The binder covered a patch formed by two helices and a loop on a DUF5659 domain-containing protein from unclassified Candidatus Dependentiae. Aromatic and aliphatic side chains made up one side of the patch, and acidic and amide groups lined the other.

The target sequence was: MQCQYYQAIVDVPHTWFVCGILRNEDNLVFERTLETDPRILEFFVTAEQEAEFLDLMHYFISCGYLESLQKMENRLCC

The starting binder was a nanobody (VHH): QVQLVESGGGLVQAGGTLKLSCAASGSMSSMSYTAWYRQAPGKQRELVASIIGDRLIRYADSVKGRFTISKDNAENTLYLRMNSLKPEDTAVYYCKALYIDEHGLEVYWGQGTQVTVSS

Numbering runs sequentially along each chain, with no antibody scheme applied. All structures and outcomes here came from prediction rather than measurement, so real binding may differ.

At the outset, the binder's CDR1 lay against target Phe17, Ile21 and Asn24. CDR2 covered target Ile21, Leu56 and Tyr59, and its Arg58 formed salt bridges with target Glu25 and Glu52. CDR3 reached along the target helix from Trp16 to Asn24. Each step edited the best design so far, called the parent.

The first step combined Y33L and I52M. Binder Tyr33 had rested on target Ile21 and Asn24, and binder Ile52 on target Ile21 and Leu56. Predicted binding was greatly reduced, and the edits were dropped. The binder could not be placed reliably. Changing two neighbours of target Ile21 at once may have loosened the fit, but neither edit could be blamed alone.

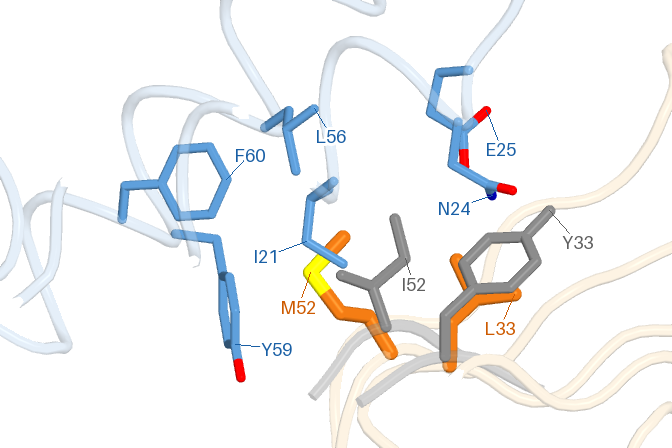
Y33L and I52M near target Ile21, Asn24 and Leu56, with old side chains in gray, new ones in orange and target residues in blue. Throughout, dashed lines are the polar contacts of just the one model drawn; the text follows the consensus of the predictions, so the two can differ.

Next came Y33W, D54E and R58K, which altered the same tyrosine, the binder aspartate whose backbone hydrogen-bonded to target Tyr59, and the arginine bridging target Glu25 and Glu52. This variant was predicted to bind far worse and was set aside. No dependable complex emerged, though lysine may have been unable to span both acids as arginine's broad guanidinium group had.

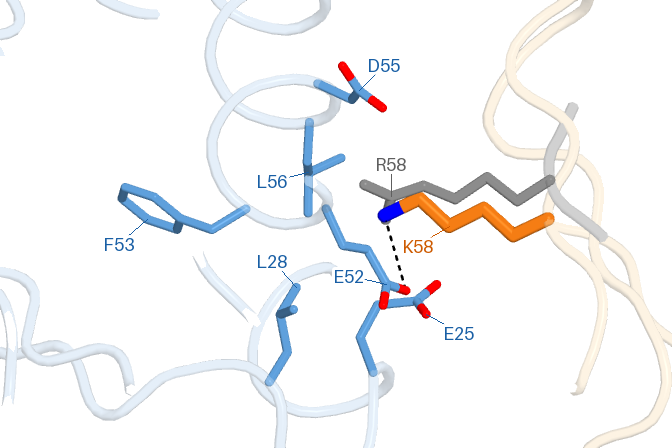
R58K among target Glu25, Leu28, Glu52 and Asp55.

Y33R was then paired with L105Q, replacing the ring on target Ile21 and Asn24 and a CDR3 leucine that only grazed target Gly20. Predicted binding improved, and this became the parent. Binder Arg33 made a salt bridge with target Glu25, and binder Gln105 a hydrogen bond with target Asn24. Both supplied partners for polar target groups, so either could have contributed.

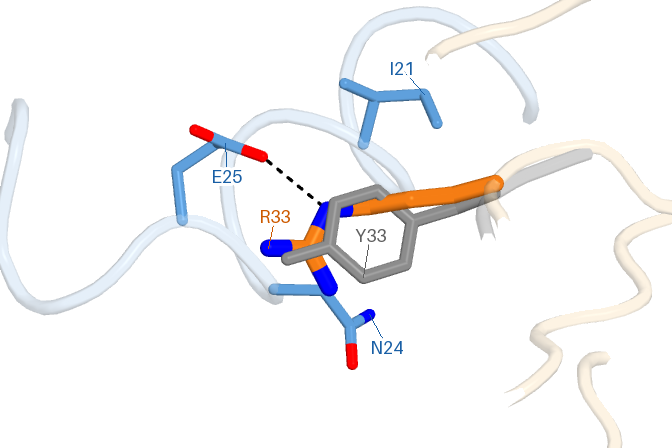
Y33R beside target Ile21, Asn24 and Glu25.

R33V and K96L exchanged two positive binder residues for hydrophobic ones. The arginine had paired with target Glu25, while the CDR3 lysine lightly touched target Asn24. The result was predicted to bind worse, and the parent stood. Binder Val33 scarcely reached target Ile21 and Asn24, binder Leu96 found no steady partner, and binder Gln105 lost its hydrogen bond. Polar contacts had apparently been given up for little packing.

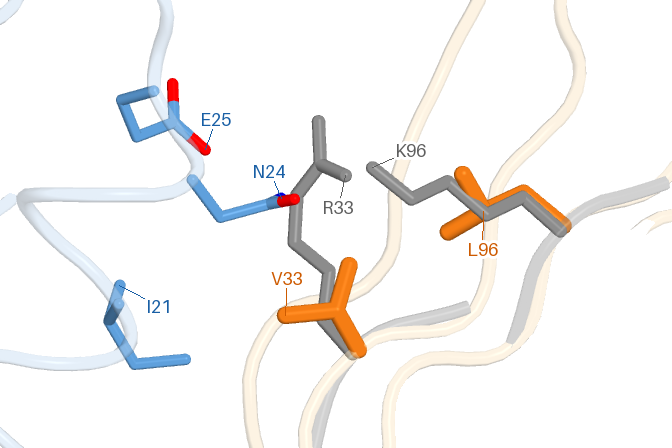
R33V and K96L with target Ile21, Asn24 and Glu25.

The single edit L56F enlarged a CDR2 leucine that sat on the target's Leu56 and Tyr59. It improved predicted binding and was carried forward. The phenylalanine kept both contacts and extended to target Asp55, probably covering more of the helix with its flat ring. That evidently outweighed some lost contact between binder Arg58 and target Glu52, and the approach of binder Asp61 to the same acid.

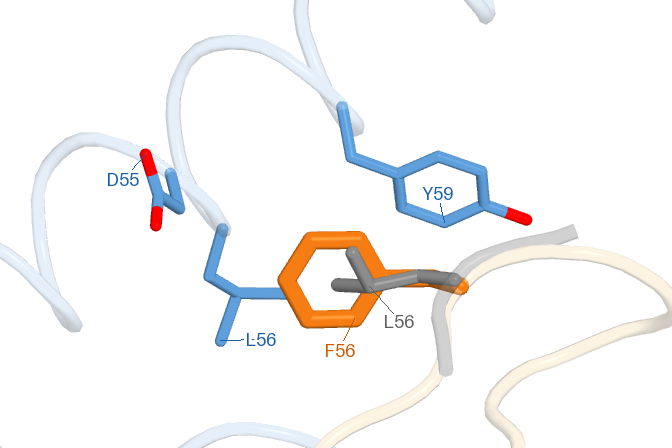
L56F against target Asp55, Leu56 and Tyr59.

S32W and D101H followed. Binder Ser32 in CDR1 had nestled against target Phe17, and binder Asp101 in CDR3 had brushed target Trp16. Predicted binding fell sharply, and neither edit was kept. There was no trustworthy arrangement to inspect, although tryptophan may have been too large for the serine's space.

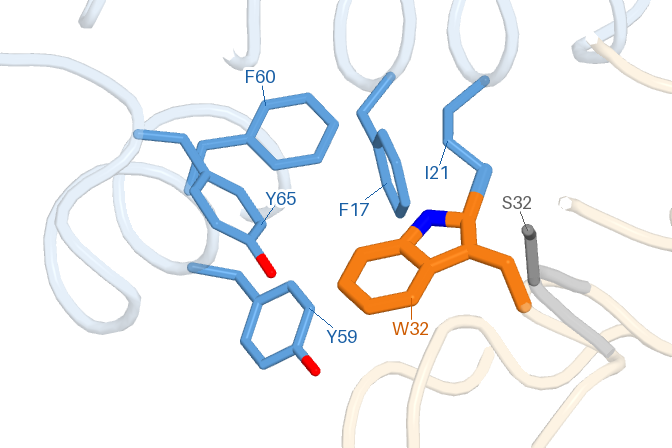
S32W near target Phe17, Ile21 and Tyr59.

Another step brought together M28L, G53I and E102Y. Binder Met28 had no steady contact, Gly53 in CDR2 skimmed target Tyr59, and Glu102 in CDR3 lay on target Trp16. Predicted binding was essentially unchanged, so the parent remained. The new isoleucine packed against target Phe17, Ile21 and Tyr59, and binder Arg33 gained a salt bridge to target Asp26. Perhaps offsetting this, binder Ser32 left target Phe17 and the new tyrosine only grazed target Trp16.

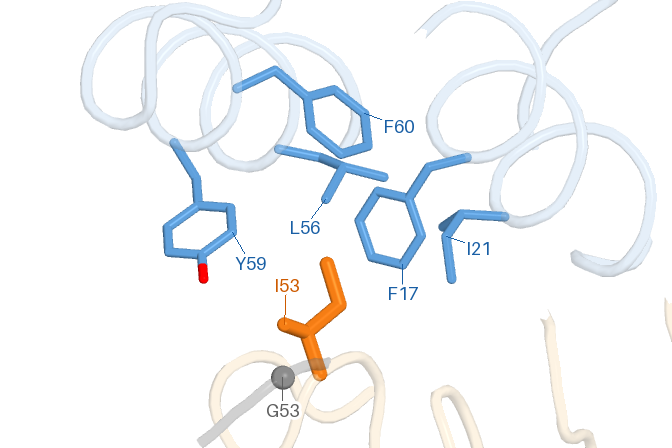
G53I among target Phe17, Ile21 and Tyr59.

S32L, D101S and E102N changed the serine on target Phe17 and both CDR3 acids beside target Trp16. This design was predicted to bind much worse and was discarded. It gave no reliable binding geometry. Both steps that enlarged binder Ser32 had ended this way, which suggested crowding, but both had also removed binder Asp101.

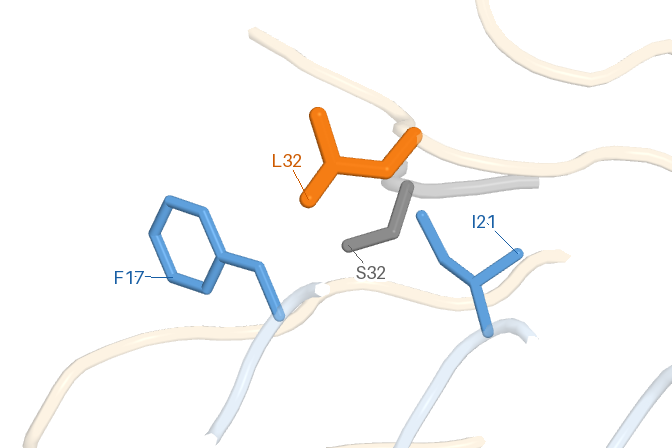
S32L beside target Phe17 and Ile21.

G53I and E102Y were next tried as a pair, at the glycine near target Tyr59 and the glutamate on target Trp16. Predicted binding stayed about level, and the parent was retained. Binder Ile53 again met target Phe17, Ile21 and Tyr59, while binder Tyr102 rested on target Trp16. With binder Ser32 once more off target Phe17, this looked like an exchange of contacts.

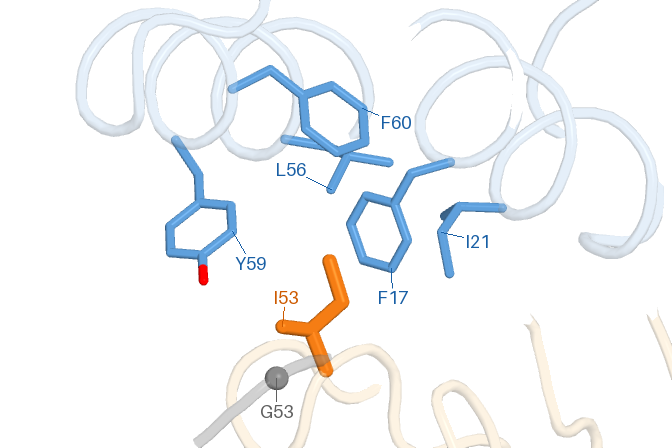
G53I with target Phe17, Ile21, Leu56 and Tyr59.

G53I alone added a side chain where the glycine had just reached target Tyr59. It made no appreciable difference to predicted binding and was not adopted. The isoleucine contacted target Phe17 and Tyr59, and binder Arg33 and Leu47 engaged target Asp26, while binder Ser32 lost its contact. There seemed to be room for a branched side chain, but no net benefit in this parent.

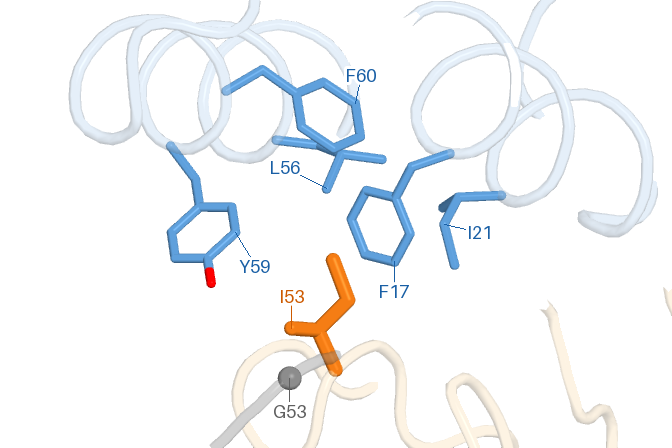
G53I near target Phe17, Tyr59 and Phe60.

R33Y, F56G and E102Y replaced the arginine paired with target Glu25, the ring on target Asp55, Leu56 and Tyr59, and the glutamate on target Trp16. A large reduction in predicted binding left the parent in place. Binder Tyr33 returned to target Ile21 and Asn24, but binder Gly56 hardly reached target Tyr59, and binder Arg55 came off that ring too. Stripping this helix of its cover probably mattered, alongside the loss of the salt bridge and of the hydrogen bond from binder Gln105.

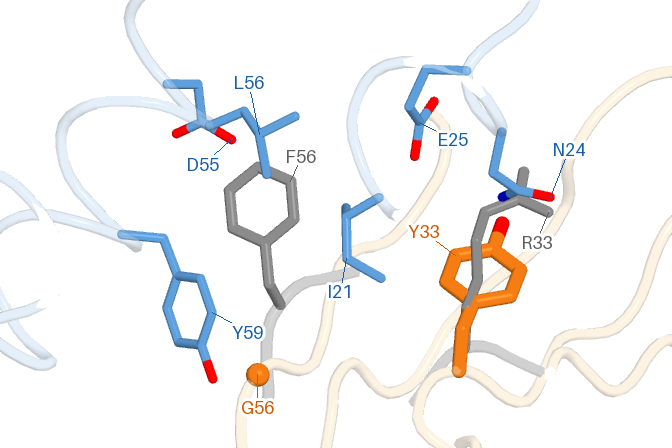
R33Y and F56G with target Asn24, Glu25, Leu56 and Tyr59.

R33Y, F56L and Q105I restored two starting residues, at the sites touching target Glu25 and the helix around target Tyr59, and removed the glutamine bonded to target Asn24. The variant was predicted to bind worse and was not kept. Binder Tyr33 hydrogen-bonded to target Asn24 and binder Ile105 touched target Gly20. These contacts apparently did not make up for undoing the earlier gains.

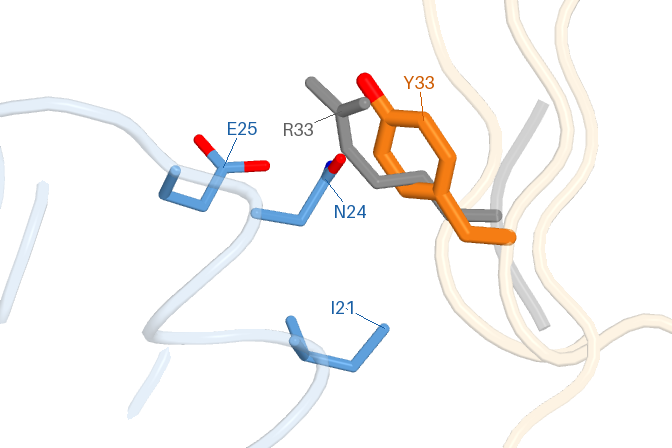
R33Y beside target Ile21, Asn24 and Glu25.

M28L was tested by itself, at a CDR1 methionine with no lasting target contact. Predicted binding was effectively unchanged, and the methionine stayed. The leucine found no partner either, as one would expect outside the interface.

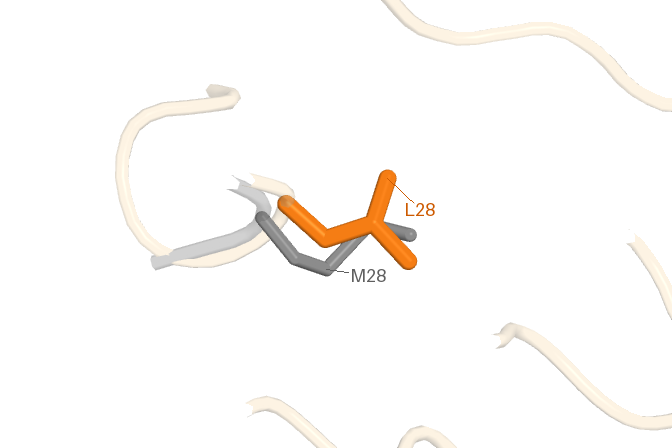
M28L, with no target residue close enough to be drawn.

G53P and K96Y altered two binder residues in slight contact with the target, at its Tyr59 and Asn24 respectively. Predicted binding was reduced, and both edits were dropped. The proline lay on target Phe17, the tyrosine remained at the fringe of target Asn24, and other contacts were gained, so the contacts did not explain the decline. Proline may have strained CDR2, or the lysine's charge may have been missed.

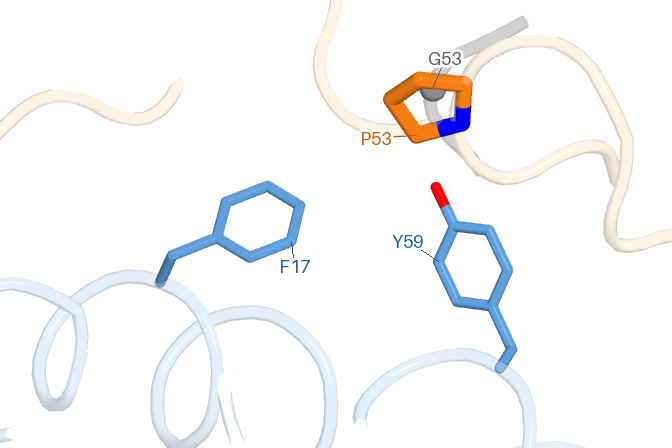
G53P near target Phe17 and Tyr59.

R33L was then combined with G53I and E102Y, changing the arginine on target Glu25, the glycine near target Tyr59 and the glutamate on target Trp16. This design was predicted to bind far better and became the parent. Binder Leu33 packed against target Asn24 and Glu25, the isoleucine against target Phe17 and Tyr59, and the tyrosine against target Trp16. Target Glu25 also gained a hydrogen bond from binder Ser50 and contact with binder Ile52.

Since G53I and E102Y together had been neutral, R33L made the difference in this background. A compact leucine may have let target Glu25 settle against CDR2, where binder Arg58 still balanced its charge. The same leucine had fared badly alongside I52M in the starting design, so its value probably depended on its neighbours.

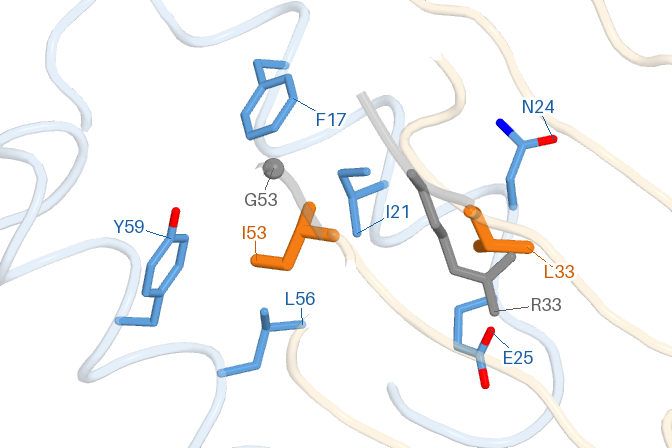
R33L and G53I with target Phe17, Asn24, Glu25 and Tyr59.

S50R and I53M lengthened the CDR2 serine bonded to target Glu25 and the isoleucine on target Phe17 and Tyr59. Predicted binding dropped steeply, and the parent was kept. Binder Arg50 formed salt bridges with target Glu25 and Glu52, and binder Met53 additionally reached target Phe60. However, binder Leu33 and Arg58 both lost their packing on target Glu25, suggesting that the new arginine intruded on a site already well filled.

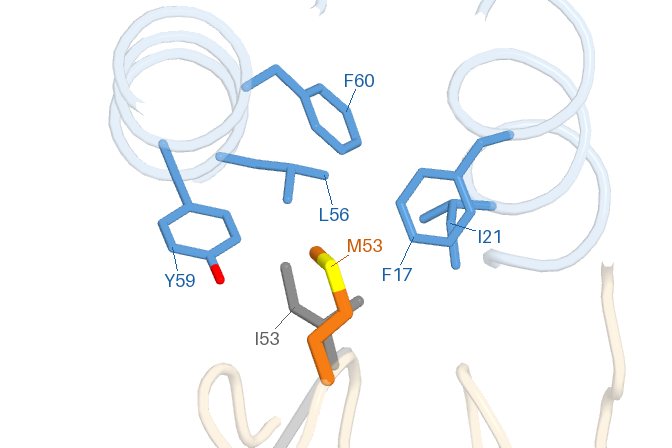
I53M among target Phe17, Tyr59 and Phe60.

L33N and K96Y replaced the leucine on target Asn24 and Glu25 and the lysine, which now hydrogen-bonded to the backbone of target Asn24. The pair was predicted to bind far worse and was rejected. Binder Asn33 hydrogen-bonded to target Glu25, but the leucine's packing and the lysine's bond were gone, as was a bond from framework Tyr37 to target Asp26. Either edit could have been responsible.

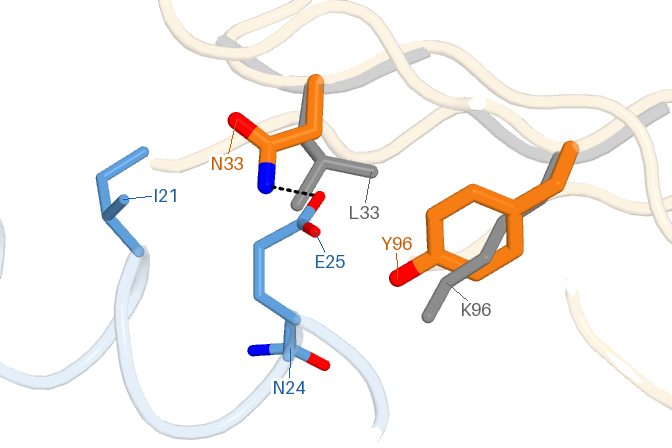
L33N and K96Y beside target Ile21, Asn24 and Glu25.

R58Y changed a CDR2 arginine that bridged target Glu25 and Glu52, lay on target Leu28, and hydrogen-bonded to the target's Gln49 and the backbone of its Asp26 and Asn27. Predicted binding was greatly reduced, and the arginine stayed. The tyrosine kept only packing against target Glu52. A neutral ring with a lone hydroxyl presumably could not stand in for a charged group donating hydrogen bonds in several directions.

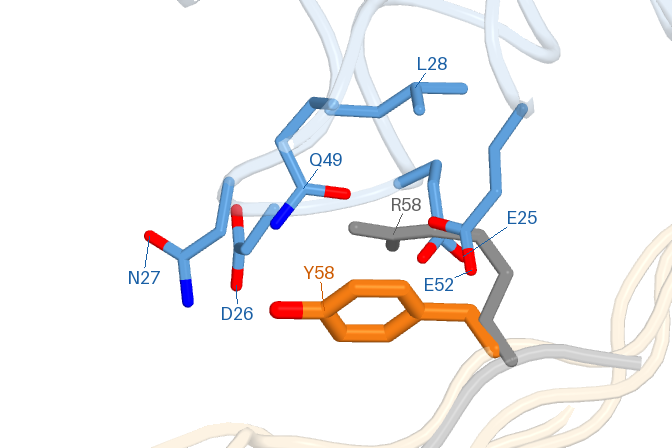
R58Y with target Glu25, Asp26, Asn27, Leu28, Gln49 and Glu52.

The best design overall carried Y33L, G53I, L56F, E102Y and L105Q relative to the start. It was predicted to bind far better than the starting nanobody, with a confidently modelled interface.

Its sequence was: QVQLVESGGGLVQAGGTLKLSCAASGSMSSMSLTAWYRQAPGKQRELVASIIIDRFIRYADSVKGRFTISKDNAENTLYLRMNSLKPEDTAVYYCKALYIDYHGQEVYWGQGTQVTVSS

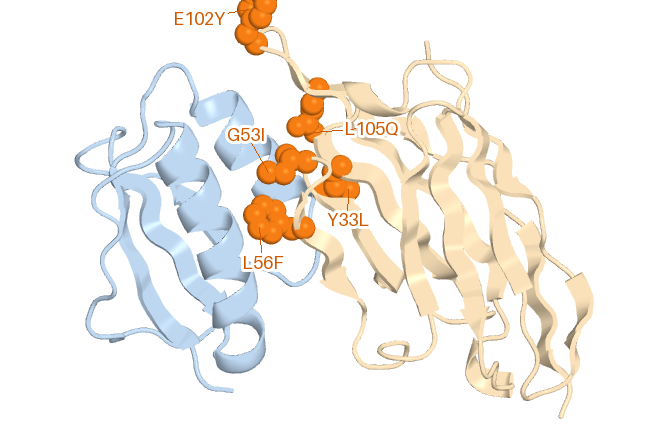
The whole final complex, with the target in pale blue, the binder in pale orange and side chains that differ from the start as orange spheres.

At the target's acidic edge, the predictions favored arginine at binder position 58, supported by a compact leucine at 33 and a small hydrogen-bonding serine at 50, with framework Tyr37 and Leu47 against target Asp26. On the hydrophobic side they favored phenylalanine at binder position 56, over target Leu56 and Tyr59. Binder Ile53 on target Phe17 and binder Tyr102 on target Trp16 belonged to the best combination, although they brought no gain without binder Leu33. Target Asn24 was served by polar partners, the binder's Lys96 and Gln105.

The clearest thing to avoid was losing binder Arg58. On the weaker evidence of combined edits, the predictions also disfavored bulk at binder positions 32 and 50, glycine at 56, and replacing Lys96 or Asp101. Extra salt bridges did not reliably improve predicted binding, and close packing around the existing arginine appeared to matter more.